The target is a transcription regulator PadR N-terminal domain-containing protein from Actinomycetes.

Target sequence: MTEKPRFPASWQRAVLPLLLLDQLAAGPAHGYAIAKALESRGFDPFKGATLYPALAKLESSGAVSTTWEEGQGGPGRKVYELTSSGRAELADHKRLFSDFAKLAGS

Starting nanobody, numbered sequentially along its chain: EVQLVESGGGLVQPGGSLTLSCAASGSLLDLVALAWYRQAPGKKRELVAGIIGDSDTRYMDSVKGRFTISRDNAKNSVYLQMNSLRAEDTAVYYCAASEWEDLSDFEYWGQGTLVTVSS

Every structure and binding effect described here is computed, and none comes from measurement.

## Step 1: E101S

The binder's Glu101, in CDR3, rests against target Tyr52 and Lys78, hydrogen-bonds to both through its backbone, and also bonds to Tyr80. What follows for binding if it becomes serine?

Reduced binding is predicted, so the starting design remains the parent. Serine adds a hydrogen bond to Tyr52 but loses Lys78 and Tyr80, probably because it lacks glutamate's reach.

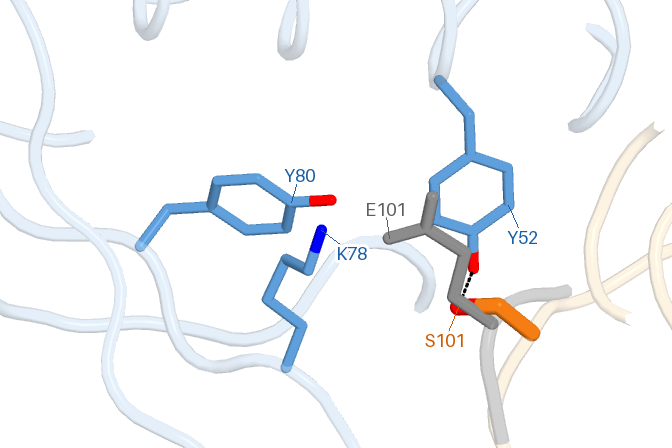
E101S, with the old side chain gray, the new one orange, and target Tyr52, Lys78 and Tyr80 blue. Here and below, any dashes link polar atoms that lie close in one sampled model; the text counts only contacts that most of the models share.

## Step 2: R58H

In CDR2, Arg58 lies against target Trp68. What does histidine here do to binding?

It greatly enhances predicted binding, and R58H joins the parent. His58 still touches Trp68, and a compact ring may suit that aromatic surface better than a long, charged chain. Elsewhere, binder Glu99 gains a hydrogen bond to target Gly48, while binder Asp102 loses its salt bridge to Arg77, among other shifts. The contacts alone do not explain so large a gain.

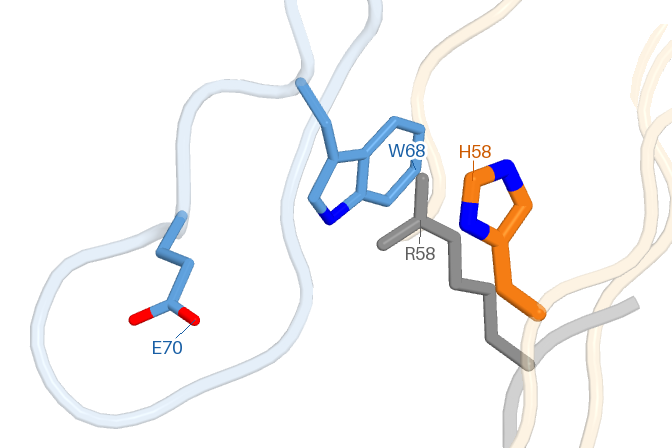
R58H beside target Trp68 and Glu70.

## Step 3: W100T

Trp100 in CDR3 touches target Gly31, Tyr32, Ala35, Lys47, Gly48 and Leu51. Is threonine an upgrade?

No, it is a large predicted downgrade, and the parent keeps tryptophan. The variant cannot be placed reliably on the target, so its contacts are unknown. Threonine is presumably too small to cover this broad, mostly helical patch.

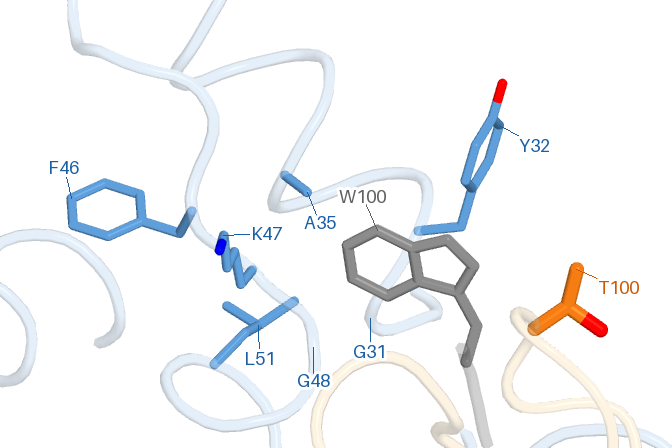
W100T among target Gly31, Tyr32, Ala35, Lys47, Gly48 and Leu51.

## Step 4: S104F

Ser104 in CDR3 sits against target Pro75. Does phenylalanine make the nanobody a weaker binder?

Yes, much weaker in the prediction, so serine stays. The ring reaches target Pro75, Gly76 and Arg77, but binder Glu99 loses its hold on Gly48. The added bulk may shift the loop, buying local contact at a cost elsewhere.

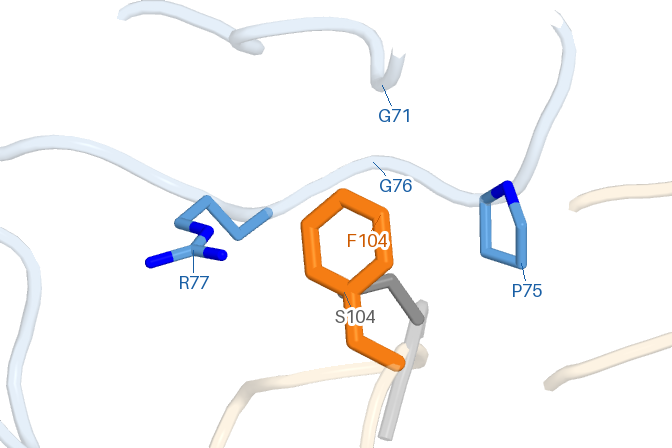
S104F near target Pro75, Gly76 and Arg77.

## Step 5: E101Y

The parent's Glu101 touches target Tyr52, Lys78 and Tyr80, hydrogen-bonding to Tyr80 and the backbone of Lys78. What is the consequence of putting tyrosine there?

Predicted binding falls sharply, and the substitution is dropped. No dependable model of the complex emerges, but a bulky, neutral ring is probably a poor substitute for a carboxylate beside Lys78 and Tyr80.

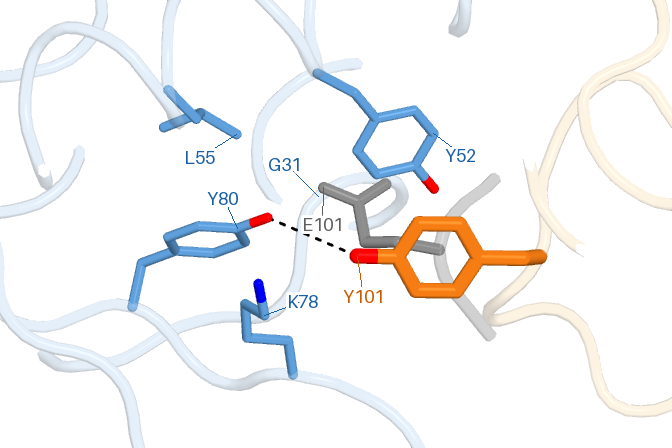
E101Y with target Tyr52, Leu55, Lys78 and Tyr80.

## Step 6: E101P

The same binder glutamate pairs backbone to backbone with target Lys78 while bonding to Tyr80. What does proline do to binding?

It severely impairs modelled binding, so Glu101 stays. Proline touches only target Tyr52. It has neither a backbone amide hydrogen nor a polar side chain, which may explain why both hydrogen bonds vanish.

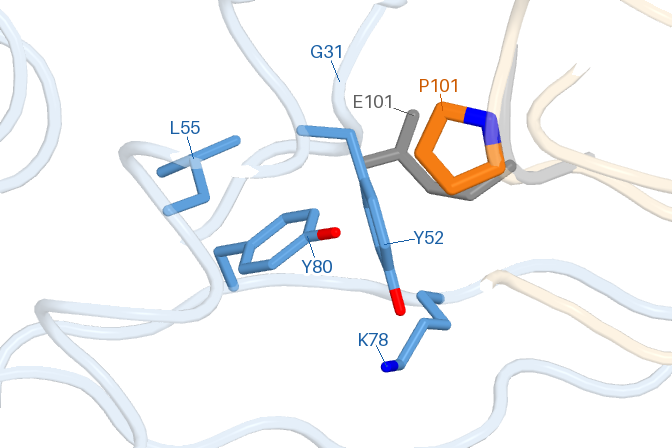
E101P with target Tyr52, Leu55, Lys78 and Tyr80.

## Step 7: E99N

Glu99 in CDR3 lies along target Lys47 and Gly48 and hydrogen-bonds to the latter's backbone. Is asparagine an upgrade?

No, a predicted downgrade, and the parent stands. Asn99 only grazes target Gly48 and Ala49, without the hydrogen bond. A shorter, uncharged side chain probably reaches less well and offers less attraction to Lys47.

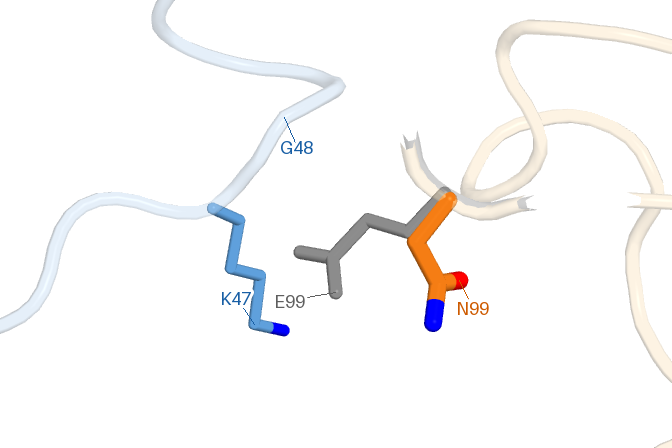
E99N beside target Lys47 and Gly48.

## Step 8: S104G

The binder's Ser104 leans on target Pro75. Does trimming it to glycine weaken binding?

Yes, the computed loss is large, and serine is retained. Gly104 merely brushes target Gly76, and binder Glu101 no longer nestles against Lys78. Since both adding and removing bulk hurt, serine may help set the loop's shape.

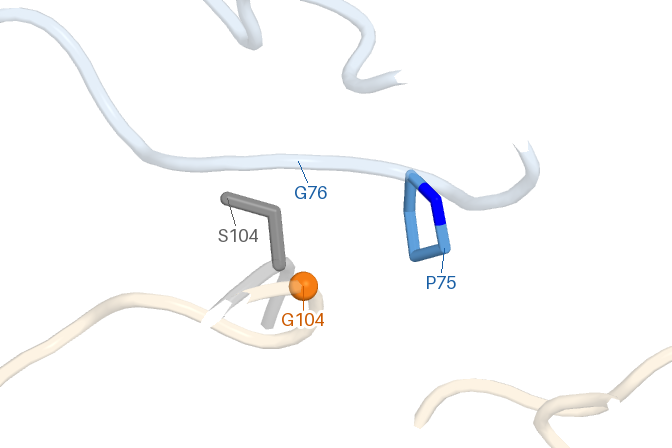
S104G next to target Pro75 and Gly76.

## Step 9: I52L

The binder's Ile52, in CDR2, touches two target rings, Tyr52 and Trp68. What follows from swapping it for its isomer, leucine?

Reduced binding is predicted, so isoleucine stays. Leucine keeps Trp68 but loses target Tyr52, and binder Glu101 loses its packing and backbone bond with Lys78. Moving the branch one carbon outward seems to spoil the fit.

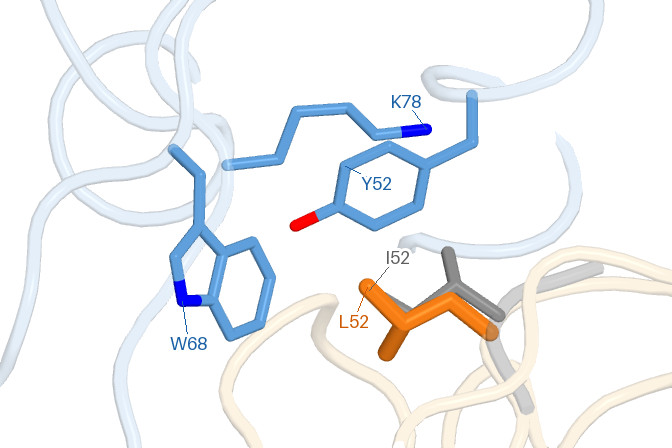
I52L with target Tyr52, Trp68 and Lys78.

## Step 10: W100Q

The binder's Trp100 spans the target from Gly31, Tyr32 and Ala35 across to Lys47, Gly48 and Leu51. What does glutamine in its place do to binding?

It greatly impairs predicted binding and is discarded. As with threonine, the bound arrangement is too uncertain to read. Together, the two results suggest that this patch needs a broad, largely nonpolar surface.

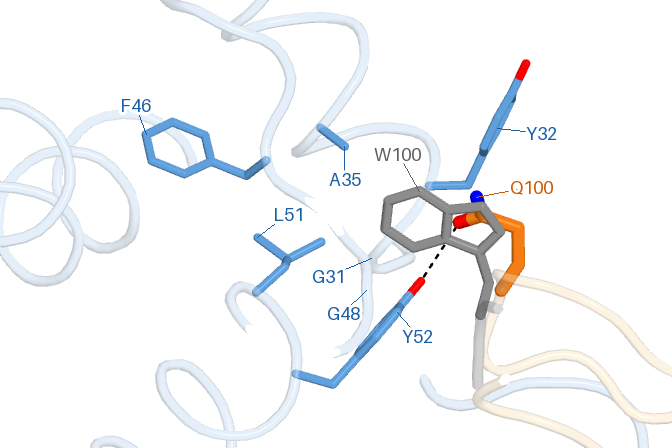
W100Q among target Gly31, Tyr32, Ala35, Gly48, Leu51 and Tyr52.

## Step 11: I52F

The binder's Ile52 meets the aromatic side chains of target Tyr52 and Trp68. Is phenylalanine, itself aromatic, an upgrade?

No, a steep predicted downgrade, and the parent is unchanged. The ring touches target Trp68 and Lys78 but loses Tyr52, and binder Glu101 again gives up its backbone bond to Lys78. As with leucine, bulk farther from the backbone may disturb that pairing.

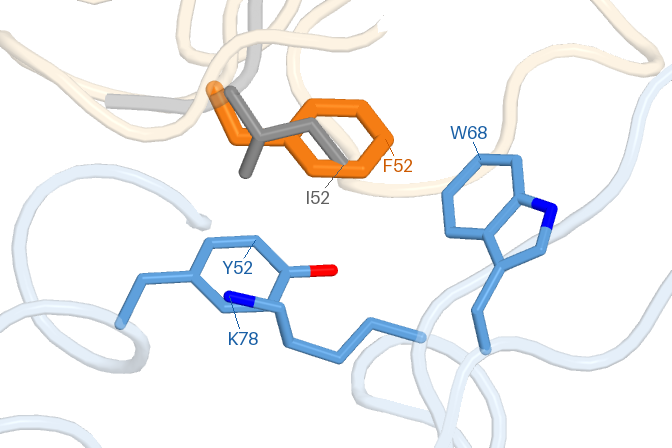
I52F with target Tyr52, Trp68 and Lys78.

## Step 12: L103W

Leu103 in CDR3 rests on target Trp68 and shares a backbone hydrogen bond with Gly76. Does tryptophan make for a weaker binder?

Yes, far weaker by prediction, so leucine stays. Trp103 keeps the bond but lies on Pro75 instead of Trp68. Among other changes, binder His58 loses Trp68, and a salt bridge from binder Asp56 to Lys78 gives way to one from binder Asp30 to Lys47. The large ring probably cannot fit where leucine sits.

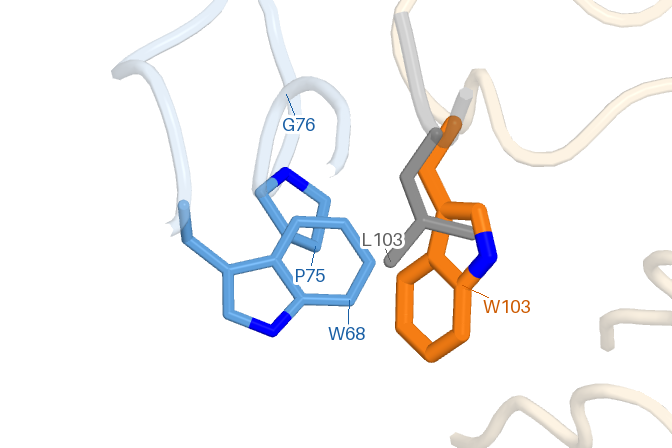
L103W near target Trp68, Pro75 and Gly76.

## Step 13: S104V

Consider again the binder's Ser104, against target Pro75. What is the binding consequence of valine?

Predicted binding is greatly reduced, and serine remains. Val104 contacts target Gly76 instead, and binder Glu101 loses its backbone bond to Lys78. Taken with phenylalanine and glycine, this suggests that the loop depends on serine's small size combined with its hydroxyl.

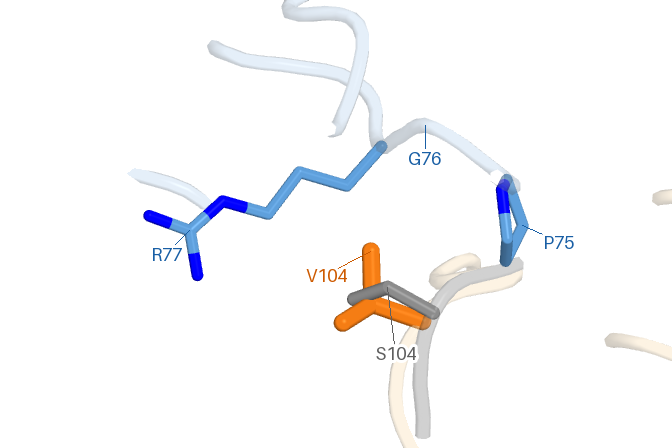
S104V beside target Pro75, Gly76 and Arg77.

## Step 14: L103I

The binder's Leu103 covers part of target Trp68 and pairs with the backbone of Gly76. What does isoleucine do to binding?

It strongly impairs computed binding and is not kept. Ile103 touches Pro75 but loses both original contacts, and binder Asp56 loses its salt bridge to Lys78. Since the two residues are the same size, shape is the likely cause.

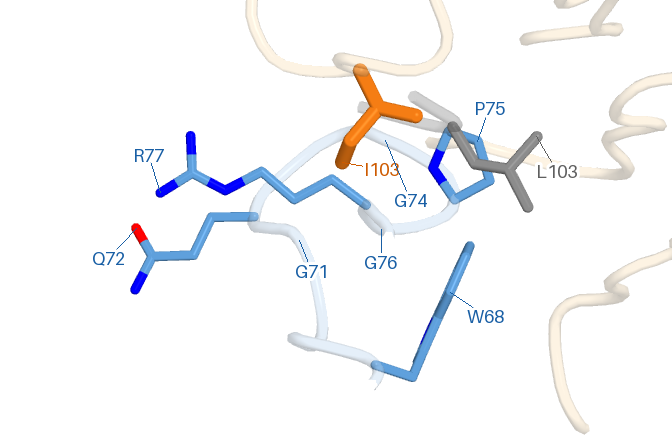
L103I with target Trp68, Pro75, Gly76 and Arg77.

## Step 15: D102E

Asp102 in CDR3 lies against target Arg77. Is glutamate, with the same charge and one more carbon, an upgrade?

No, a major predicted downgrade, so aspartate stays. Glu102 still touches Arg77, but binder Glu99 loses Gly48, and framework Leu47 loses Pro75. The extra length may nudge the binder out of position.

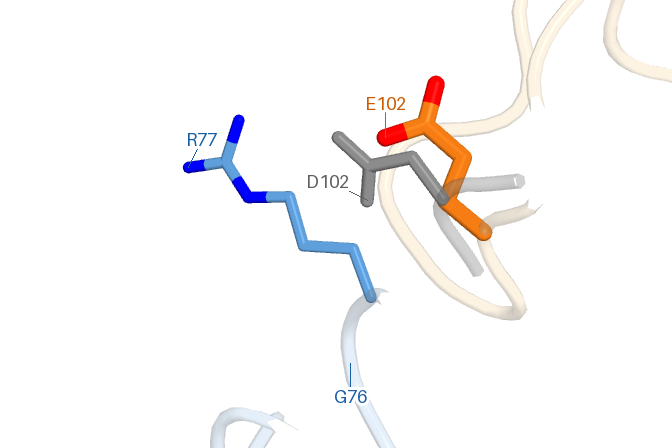
D102E next to target Gly76 and Arg77.

## Step 16: I52V

The binder's Ile52 bridges target Tyr52 and Trp68. Does valine, one carbon smaller, make the nanobody a weaker binder?

No, it is predicted to be a stronger one, and I52V is carried forward. Valine keeps both contacts, and binder His58 now also reaches target Pro75. Keeping isoleucine's branch point with less bulk may let CDR2 settle closer.

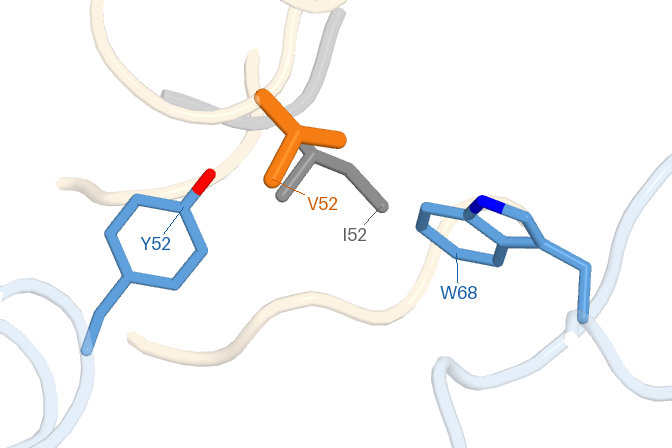
I52V with target Tyr52 and Trp68.

## What the target asks of a binder

The best design is R58H+I52V, predicted to bind far better than the starting nanobody, with a confidently modelled interface.

Final sequence: EVQLVESGGGLVQPGGSLTLSCAASGSLLDLVALAWYRQAPGKKRELVAGIVGDSDTHYMDSVKGRFTISRDNAKNSVYLQMNSLRAEDTAVYYCAASEWEDLSDFEYWGQGTLVTVSS

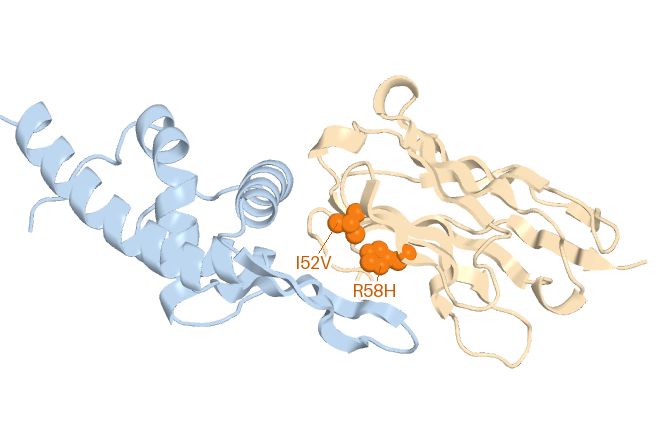
The final complex, with the target pale blue, the binder pale orange and the R58H+I52V side chains as orange spheres.

The predictions favor leaving CDR3 intact to carry the interface. Trp100 supplies a broad ring for the target patch around Tyr32 and Gly48. Glutamates at 99 and 101 hydrogen-bond to target Gly48 and Tyr80, while the backbones of Glu101 and Leu103 pair with target Lys78 and Gly76. The loop also does best with a short acid at 102 beside target Arg77, leucine at 103 against Trp68, and a small, polar serine at 104.

The predicted gains lie in CDR2, where compact side chains suit the surface around target Trp68: histidine at 58, and at 52 a valine, branched close to the backbone.

The predictions argue against large aromatics at binder positions 52, 101, 103 and 104, smaller polar residues at 100, shorter side chains at 99 and 101, proline at 101, and glycine or valine at 104. Even conservative substitutions deserve caution, since I52L, L103I and D102E all lower predicted binding.